Mutations at an antibody interface with limonene-1,2-epoxide hydrolase

The antibody Fv covered a largely helical surface of limonene-1,2-epoxide hydrolase from Pseudomonadota. The light chain lay mainly across an acidic loop and the following helix, while the heavy chain covered the C-terminal helix, where small nonpolar residues preceded an arginine. All structures and binding effects described here, however plausible, were computed and not measured.

Target sequence: MTAPDDITALARRFFDAIEQGDIATVRAIYAPDAVIWHNTDELDSTPAENAEVLQGFIDRIRERRYENRRVDVFPGGFVQQHLLTGLHRNGQRLRLVACIVCRVSNGRITRLDEYFDSAAVAPWRA

Starting design: VH: EVQLVQSGAEVKKPGSSVKVSCKASGYTFLDYIISWVRQAPGQGLEWMGEIIPKYGSAYYAQKFQGRVTITADESTSTAYMELSSLRSEDTAVYYCARLQGVLIPLFAYWGQGTLVTVSS VL: NFMLTQPHSVSESPGKTVTISCTRSSGVSGLKRLQWYQQRPGSAPTTVIYRGTERPSGVPDRFSGSIDSSSNSASLTISGLKTEDEADYYCQSFDYIKGTFVFGGGTKLTVL

In silico complex, binder last:
Amino acid sequence: MTAPDDITALARRFFDAIEQGDIATVRAIYAPDAVIWHNTDELDSTPAENAEVLQGFIDRIRERRYENRRVDVFPGGFVQQHLLTGLHRNGQRLRLVACIVCRVSNGRITRLDEYFDSAAVAPWRA
Amino acid sequence: EVQLVQSGAEVKKPGSSVKVSCKASGYTFLDYIISWVRQAPGQGLEWMGEIIPKYGSAYYAQKFQGRVTITADESTSTAYMELSSLRSEDTAVYYCARLQGVLIPLFAYWGQGTLVTVSS
Amino acid sequence: NFMLTQPHSVSESPGKTVTISCTRSSGVSGLKRLQWYQQRPGSAPTTVIYRGTERPSGVPDRFSGSIDSSSNSASLTISGLKTEDEADYYCQSFDYIKGTFVFGGGTKLTVL
């Protein structure tokens, strides 16, 4: 349904919005019934629940960058692999390698599955 | 089997400090977060802070910021909580507790508790 | 940020059913990651429910948890009450904005 170039543009817009702290754009990209899931807790979250988590992340972490982005488009979605870096408000520089699989319909993300090393993510949450 | 064994009860004077130990066994110490939770007599549970042993990073509840220090010693698999400038209202049982996983917000295992009494 | 509000006490007779509520004051996250602990006098807390509805191995099936997103609340239900269930019960969640853990005020269950 959504063209490959449109999916690539959606992926860019989504992660750029997080770098910029633009949660309104992130919420607009989620379909209303989207599911957000992480391998660390294996729980399904709604866009509203995820937005609260993202707000905490953006409040604690400055200089967010998605480095080395590798995006592979497939019918109905994309995979993005990257190095996420940032500066924690406590002064620590953090890094997190992640793989994100998204399903896309009608120009919106309908499912986001994020995979990362559980131990590396803990400092980001504090 | 996972065990958290804490140091014994202490009686302290106001203005002093206390350091409670929590020796962990039965799991890979660096893989799990240890939190400290206290409970004043007849009162509820209150989270104080945590340590991520792998990174040596400690994080504290705002109420305790500046008075509490939480540390970990990998070589002995032991976490420590030090509370300074003690007051009578710091009289409580102090628990260490291990999270189920790094991001799972379940305190799956608890130490036996350490009573700290602050009296003049 | 939010608070978790529990009734201060509840009581019920052996063999009956009791429900203890835990109401979140604000926000929408955390209910699916809400825990229930039982604490007997002189003892450390033990888990009876995690992730809102999951029961750890060894906890009797008469303990159950539920989530009501519309009222922003969770509940612990204990059926077939036994005198050994007399304890304090705490709900607990995580504040994703502050990065801190939040406990409810606790509920004293009396089995008469």

Numbering is sequential along each chain, with no antibody scheme; residues labelled heavy or light are the binder's, and all others are the target's. At the start, heavy Glu50 formed a salt bridge with Arg125, against which heavy Leu103 and light Phe94 also rested. Light Lys32 and light Arg33 paired with Glu49 and Asp41, respectively. Each round mutated the incumbent, the best design so far.

Round 1 put leucine in place of heavy Tyr59, lysine in place of light Gly27 and glutamine in place of light Phe101, and the variant underperformed in silico. The tyrosine had rested on Ala126, while the glycine had grazed Glu52 and the phenylalanine Arg125. The variant could not be placed reliably on the target, leaving the cause unknown.

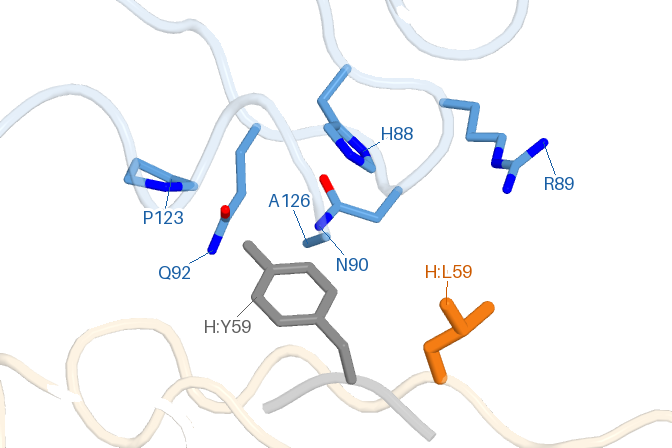
Leucine (new side chain, orange) in place of heavy Tyr59 (old, gray), with target residues including Asn90, Gln92 and Ala126 in blue. In every panel, a dashed line is a polar contact in that particular model; the discussion ignores those that don't recur across predictions.

With isoleucine in place of heavy Leu106, serine in place of light Ile97 and tryptophan in place of light Phe101, the round 2 variant was predicted to bind more weakly. Of the original residues, only light Ile97 had made substantial contact, with Gln55. Again no dependable pose emerged, and the starting design stayed.

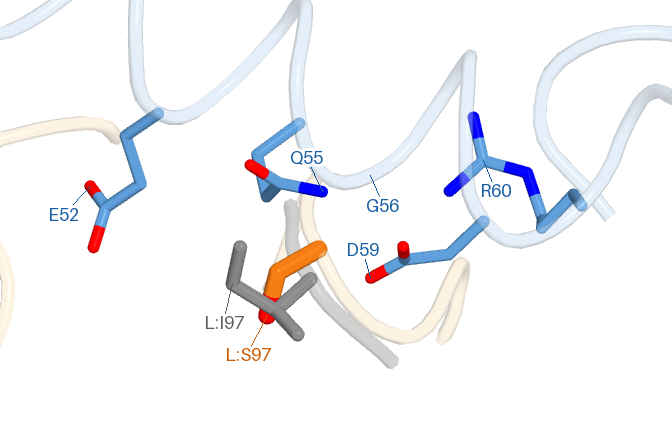
Serine in place of light Ile97, near Gln55, Gly56 and Asp59.

Phenylalanine in place of heavy Pro105, in round 3, outperformed the incumbent in silico. The proline had made no lasting contact, whereas the new ring brushed Arg125. Heavy Val102 gained packing against Val121 and a backbone hydrogen bond to Arg125, and heavy Tyr59 a hydrogen bond to Asn90. Removing proline's backbone constraint may have let CDR-H3 settle against the helix. The mutation was carried forward.

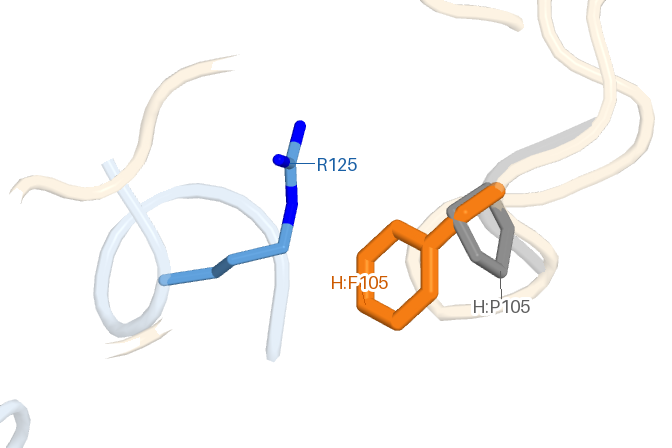
Phenylalanine in place of heavy Pro105, with Arg125.

Round 4 introduced asparagine in place of light Gly30 and left predicted binding about unchanged. Unlike glycine, the amide just reached Glu49, but hydrogen bonds to Asn90 and Glu52 were lost elsewhere, along with heavy Ile104's packing against Asp41. The incumbent stood.

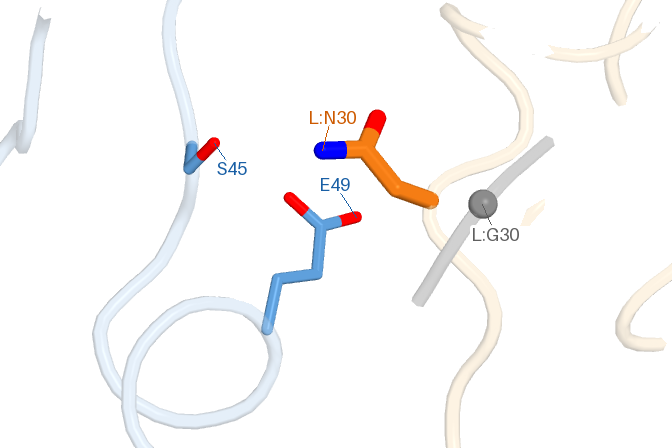
Asparagine in place of light Gly30, near Ser45 and Glu49.

In round 5, alanine in place of light Val28 weakened predicted binding. Alanine preserved both the contact with Ala48 and the backbone hydrogen bond to Glu52, so the local contacts did not explain the result. Farther away, heavy Ile104 left Asp41.

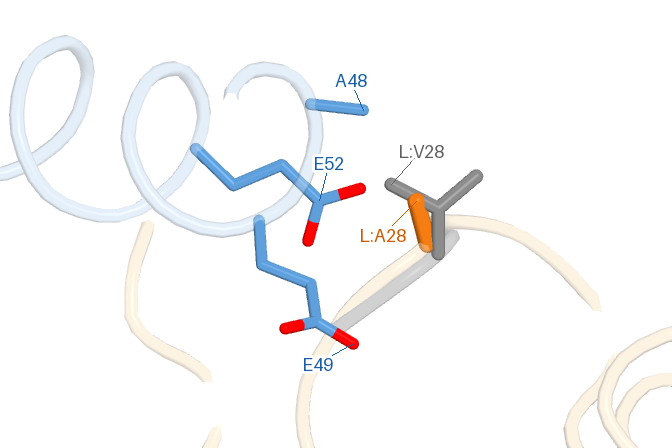
Alanine in place of light Val28, beside Ala48, Glu49 and Glu52.

Round 6 tested asparagine in place of light Gly27, and the variant was predicted to bind far more weakly. A glancing contact with Glu52 disappeared. Although heavy Phe105 closed onto Arg125, the hydrogen bonds gained in round 3 broke, and heavy Leu103 lost touch with Phe116. Such distant changes suggested a shifted pose, perhaps because CDR-L1 needed a backbone shape that glycine adopts most easily.

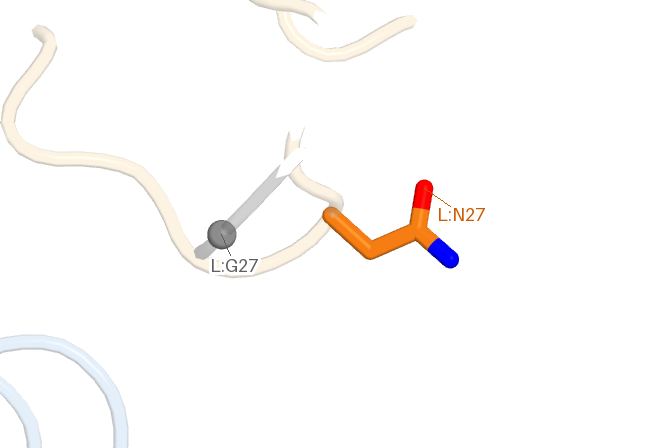
Asparagine in place of light Gly27, with the old binder laid onto the new pose and no target residue near enough to draw.

Valine in place of light Phe94 underperformed in silico in round 7. The ring had lain against Arg125, whereas valine made no stable contact. Light Gly99 gained a backbone hydrogen bond to that arginine, but heavy Val102 came away from Val121 and Ala122. An aromatic face suits arginine's flat, charged end, and valine was probably too short to substitute.

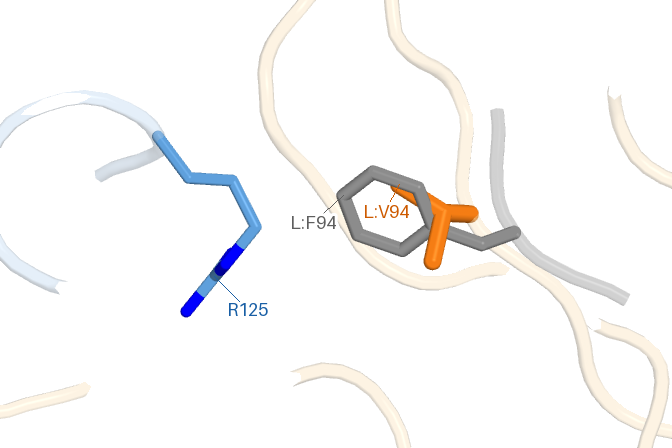
Valine in place of light Phe94, with Arg125.

Round 8 combined threonine in place of heavy Ser57, valine in place of light Phe94 and serine in place of light Ile97, and predicted binding weakened. Threonine turned a marginal contact with Gln92 into a hydrogen bond. However, valine again missed Arg125, and the new serine gave up packing against Gln55, merely skimming Gly56 and Asp59. The lost packing may have outweighed the polar gain.

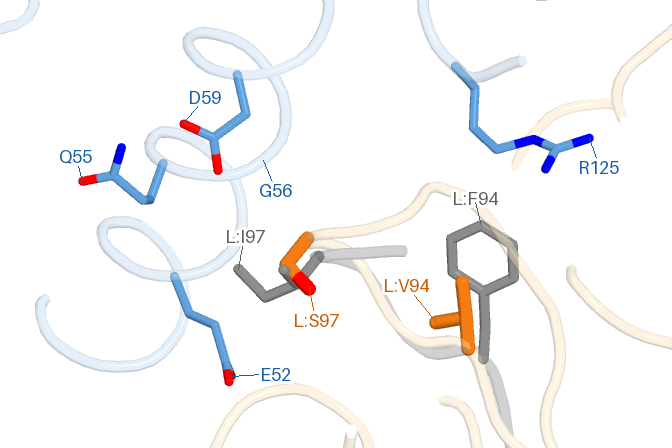
Serine in place of light Ile97 and valine in place of light Phe94, with Gln55, Gly56, Asp59 and Arg125.

The round 9 variant, with lysine in place of light Val28, was predicted to bind more weakly. The backbone hydrogen bond to Glu52 survived, but the contact with Ala48 went, as did that of heavy Ile104 with Asp41. Despite the nearby glutamates, lysine formed no salt bridge in return.

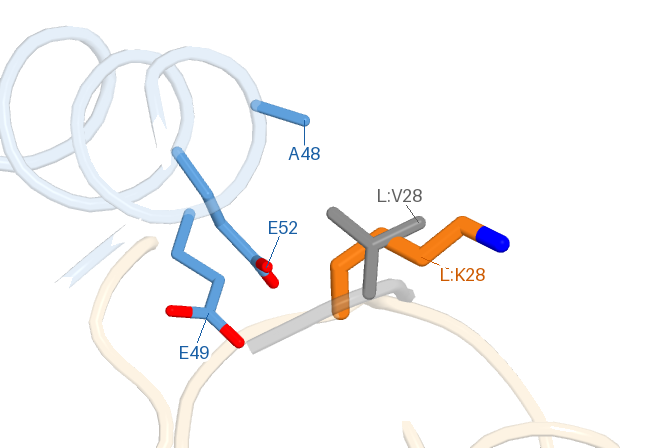
Lysine in place of light Val28, beside Ala48, Glu49 and Glu52.

Round 10 put histidine in place of light Ser29, which underperformed in silico. Histidine kept serine's packing and backbone hydrogen bond and also reached Val53, but lost the side-chain hydrogen bond to Glu52. Changes elsewhere were mixed. A small hydroxyl appeared to suit this carboxylate better than a bulky ring.

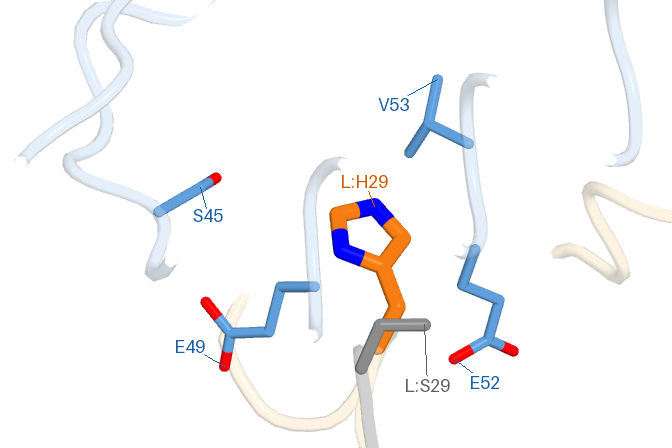
Histidine in place of light Ser29, near Glu49, Glu52 and Val53.

In round 11, asparagine in place of heavy Ser57, methionine in place of heavy Leu103 and valine in place of light Phe94 roughly matched the incumbent in silico. Asparagine hydrogen-bonded to Gln92, and methionine held Thr40 and Val121 while giving up Phe116 and Arg125. Valine also lost Arg125, although heavy Phe105 pressed against it. Since the valine alone had been unfavorable, one or both companions apparently compensated. None was retained from this round.

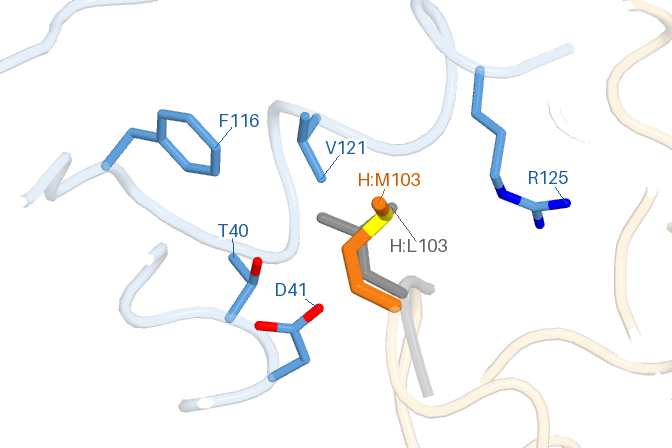
Methionine in place of heavy Leu103, among Thr40, Phe116, Val121 and Arg125.

Serine in place of light Val28, in round 12, gave weaker predicted binding. A side-chain hydrogen bond to Glu52 replaced the backbone one, and the Ala48 contact vanished. With alanine and lysine also falling short, valine's branched, nonpolar shape seemed to matter here.

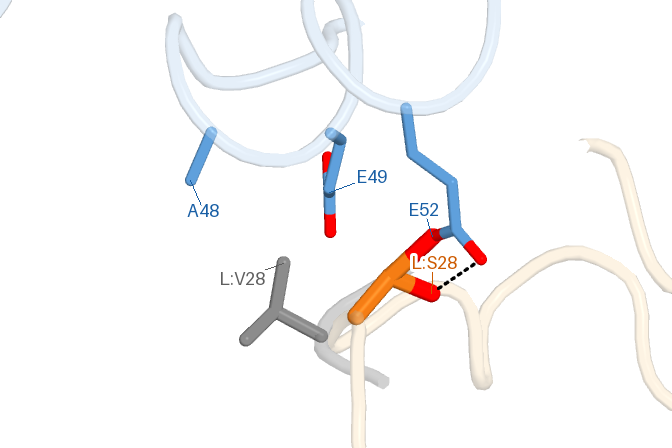
Serine in place of light Val28, beside Ala48, Glu49 and Glu52.

Round 13 brought methionine in place of heavy Leu103, phenylalanine in place of light Tyr96 and methionine in place of light Gly99, and the variant was predicted to bind more tightly. Heavy Met103 kept Thr40, Val121 and Arg125 but not Phe116. Light Phe96 stayed against Val53, losing a backbone hydrogen bond to Arg60. Light Met99 packed against Arg60 and Arg125, which glycine had only brushed. Elsewhere, heavy Phe105 settled onto Arg125 and heavy Tyr59 released Asn90. Fuller packing around the arginines was a plausible cause, though no mutation was tested alone. All three entered the incumbent.

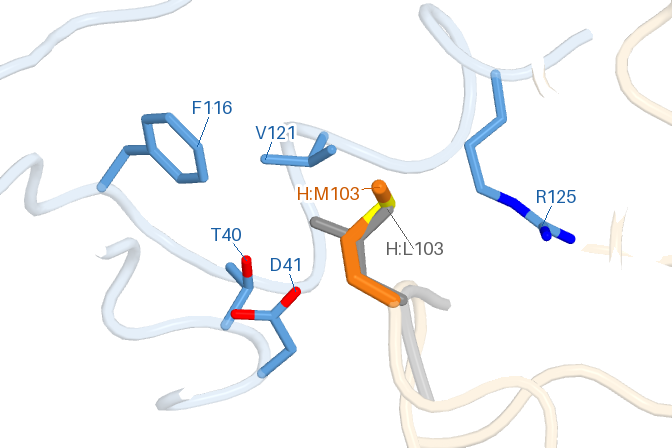
Methionine in place of heavy Leu103, with Thr40, Asp41, Phe116, Val121 and Arg125.

Tyrosine in place of heavy Phe105 underperformed the new incumbent in silico in round 14. The ring still lay against Arg125, which gained contact with heavy Ile33 but lost heavy Met103. The added hydroxyl may have disturbed the arginine's close-fitting surroundings.

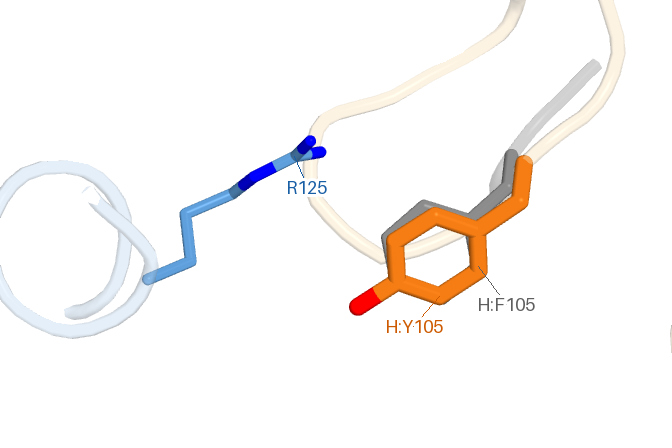
Tyrosine in place of heavy Phe105, with Arg125.

With tyrosine in place of light Arg51, the round 15 variant was predicted to bind far more weakly. Tyrosine maintained contact with Leu43 but not the hydrogen bond to the Asp41 backbone, and a salt bridge between light Arg24 and Glu52 also broke. Arginine's reach and positive charge probably suited this acidic loop.

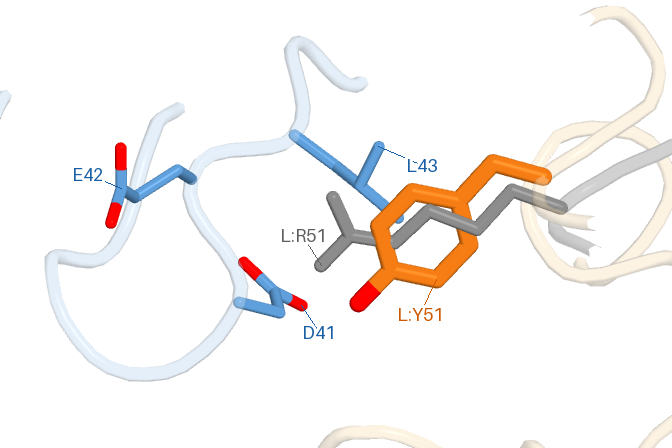
Tyrosine in place of light Arg51, near Asp41, Glu42 and Leu43.

Round 16 tested glutamate in place of light Phe101, which weakened predicted binding. A faint contact with Arg125 became a salt bridge, yet heavy Met103 lost that arginine and light Arg24 lost Glu52. Arg125 already had a partner in heavy Glu50, so another carboxylate may not have repaid the cost of shedding water and removing the ring.

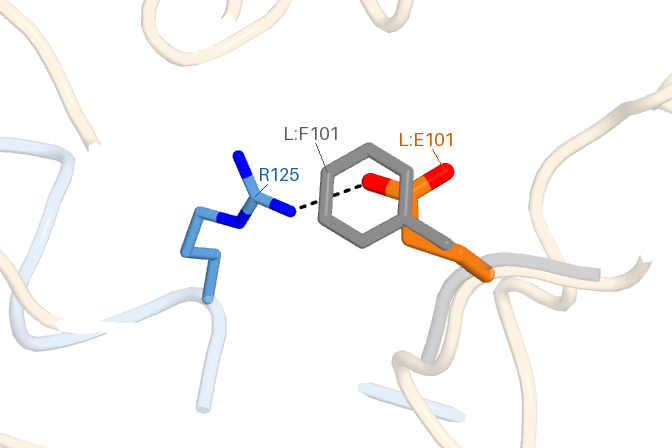
Glutamate in place of light Phe101, with Arg125.

The best design overall came from round 13 and carried heavy Met103, heavy Phe105, light Phe96 and light Met99. It far outperformed the starting design in silico, and its interface was predicted with moderate confidence.

Final design: VH: EVQLVQSGAEVKKPGSSVKVSCKASGYTFLDYIISWVRQAPGQGLEWMGEIIPKYGSAYYAQKFQGRVTITADESTSTAYMELSSLRSEDTAVYYCARLQGVMIFLFAYWGQGTLVTVSS VL: NFMLTQPHSVSESPGKTVTISCTRSSGVSGLKRLQWYQQRPGSAPTTVIYRGTERPSGVPDRFSGSIDSSSNSASLTISGLKTEDEADYYCQSFDFIKMTFVFGGGTKLTVL

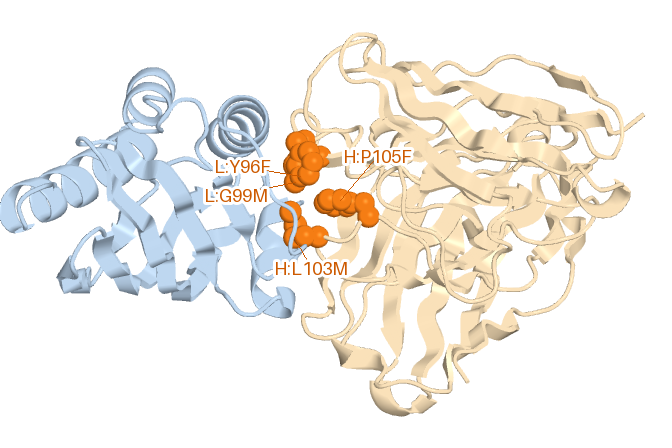
The final complex, with the target in pale blue, the binder in pale orange and side chains that differ from the start as orange spheres.

The predictions favored enclosing Arg125 with one acidic partner, heavy Glu50, and aromatic or flexible nonpolar side chains: phenylalanine at heavy 105, light 94 and light 101, and methionine at heavy 103 and light 99. The methionines were supported as a set with light Phe96, which covered Val53. Along the acidic stretch, the preferred design kept basic residues, with the clearest evidence for light Arg51; light Lys32 and light Arg33 made salt bridges but were never varied. Near Ala48 and Glu52, the predictions preferred compact residues, namely light Gly27, light Val28 and light Ser29. They disfavored enlarging that glycine or serine, exchanging the valine for a smaller or polar residue, shrinking light Phe94, making the rings beside Arg125 polar, and giving up the hydrogen bond to the Asp41 backbone.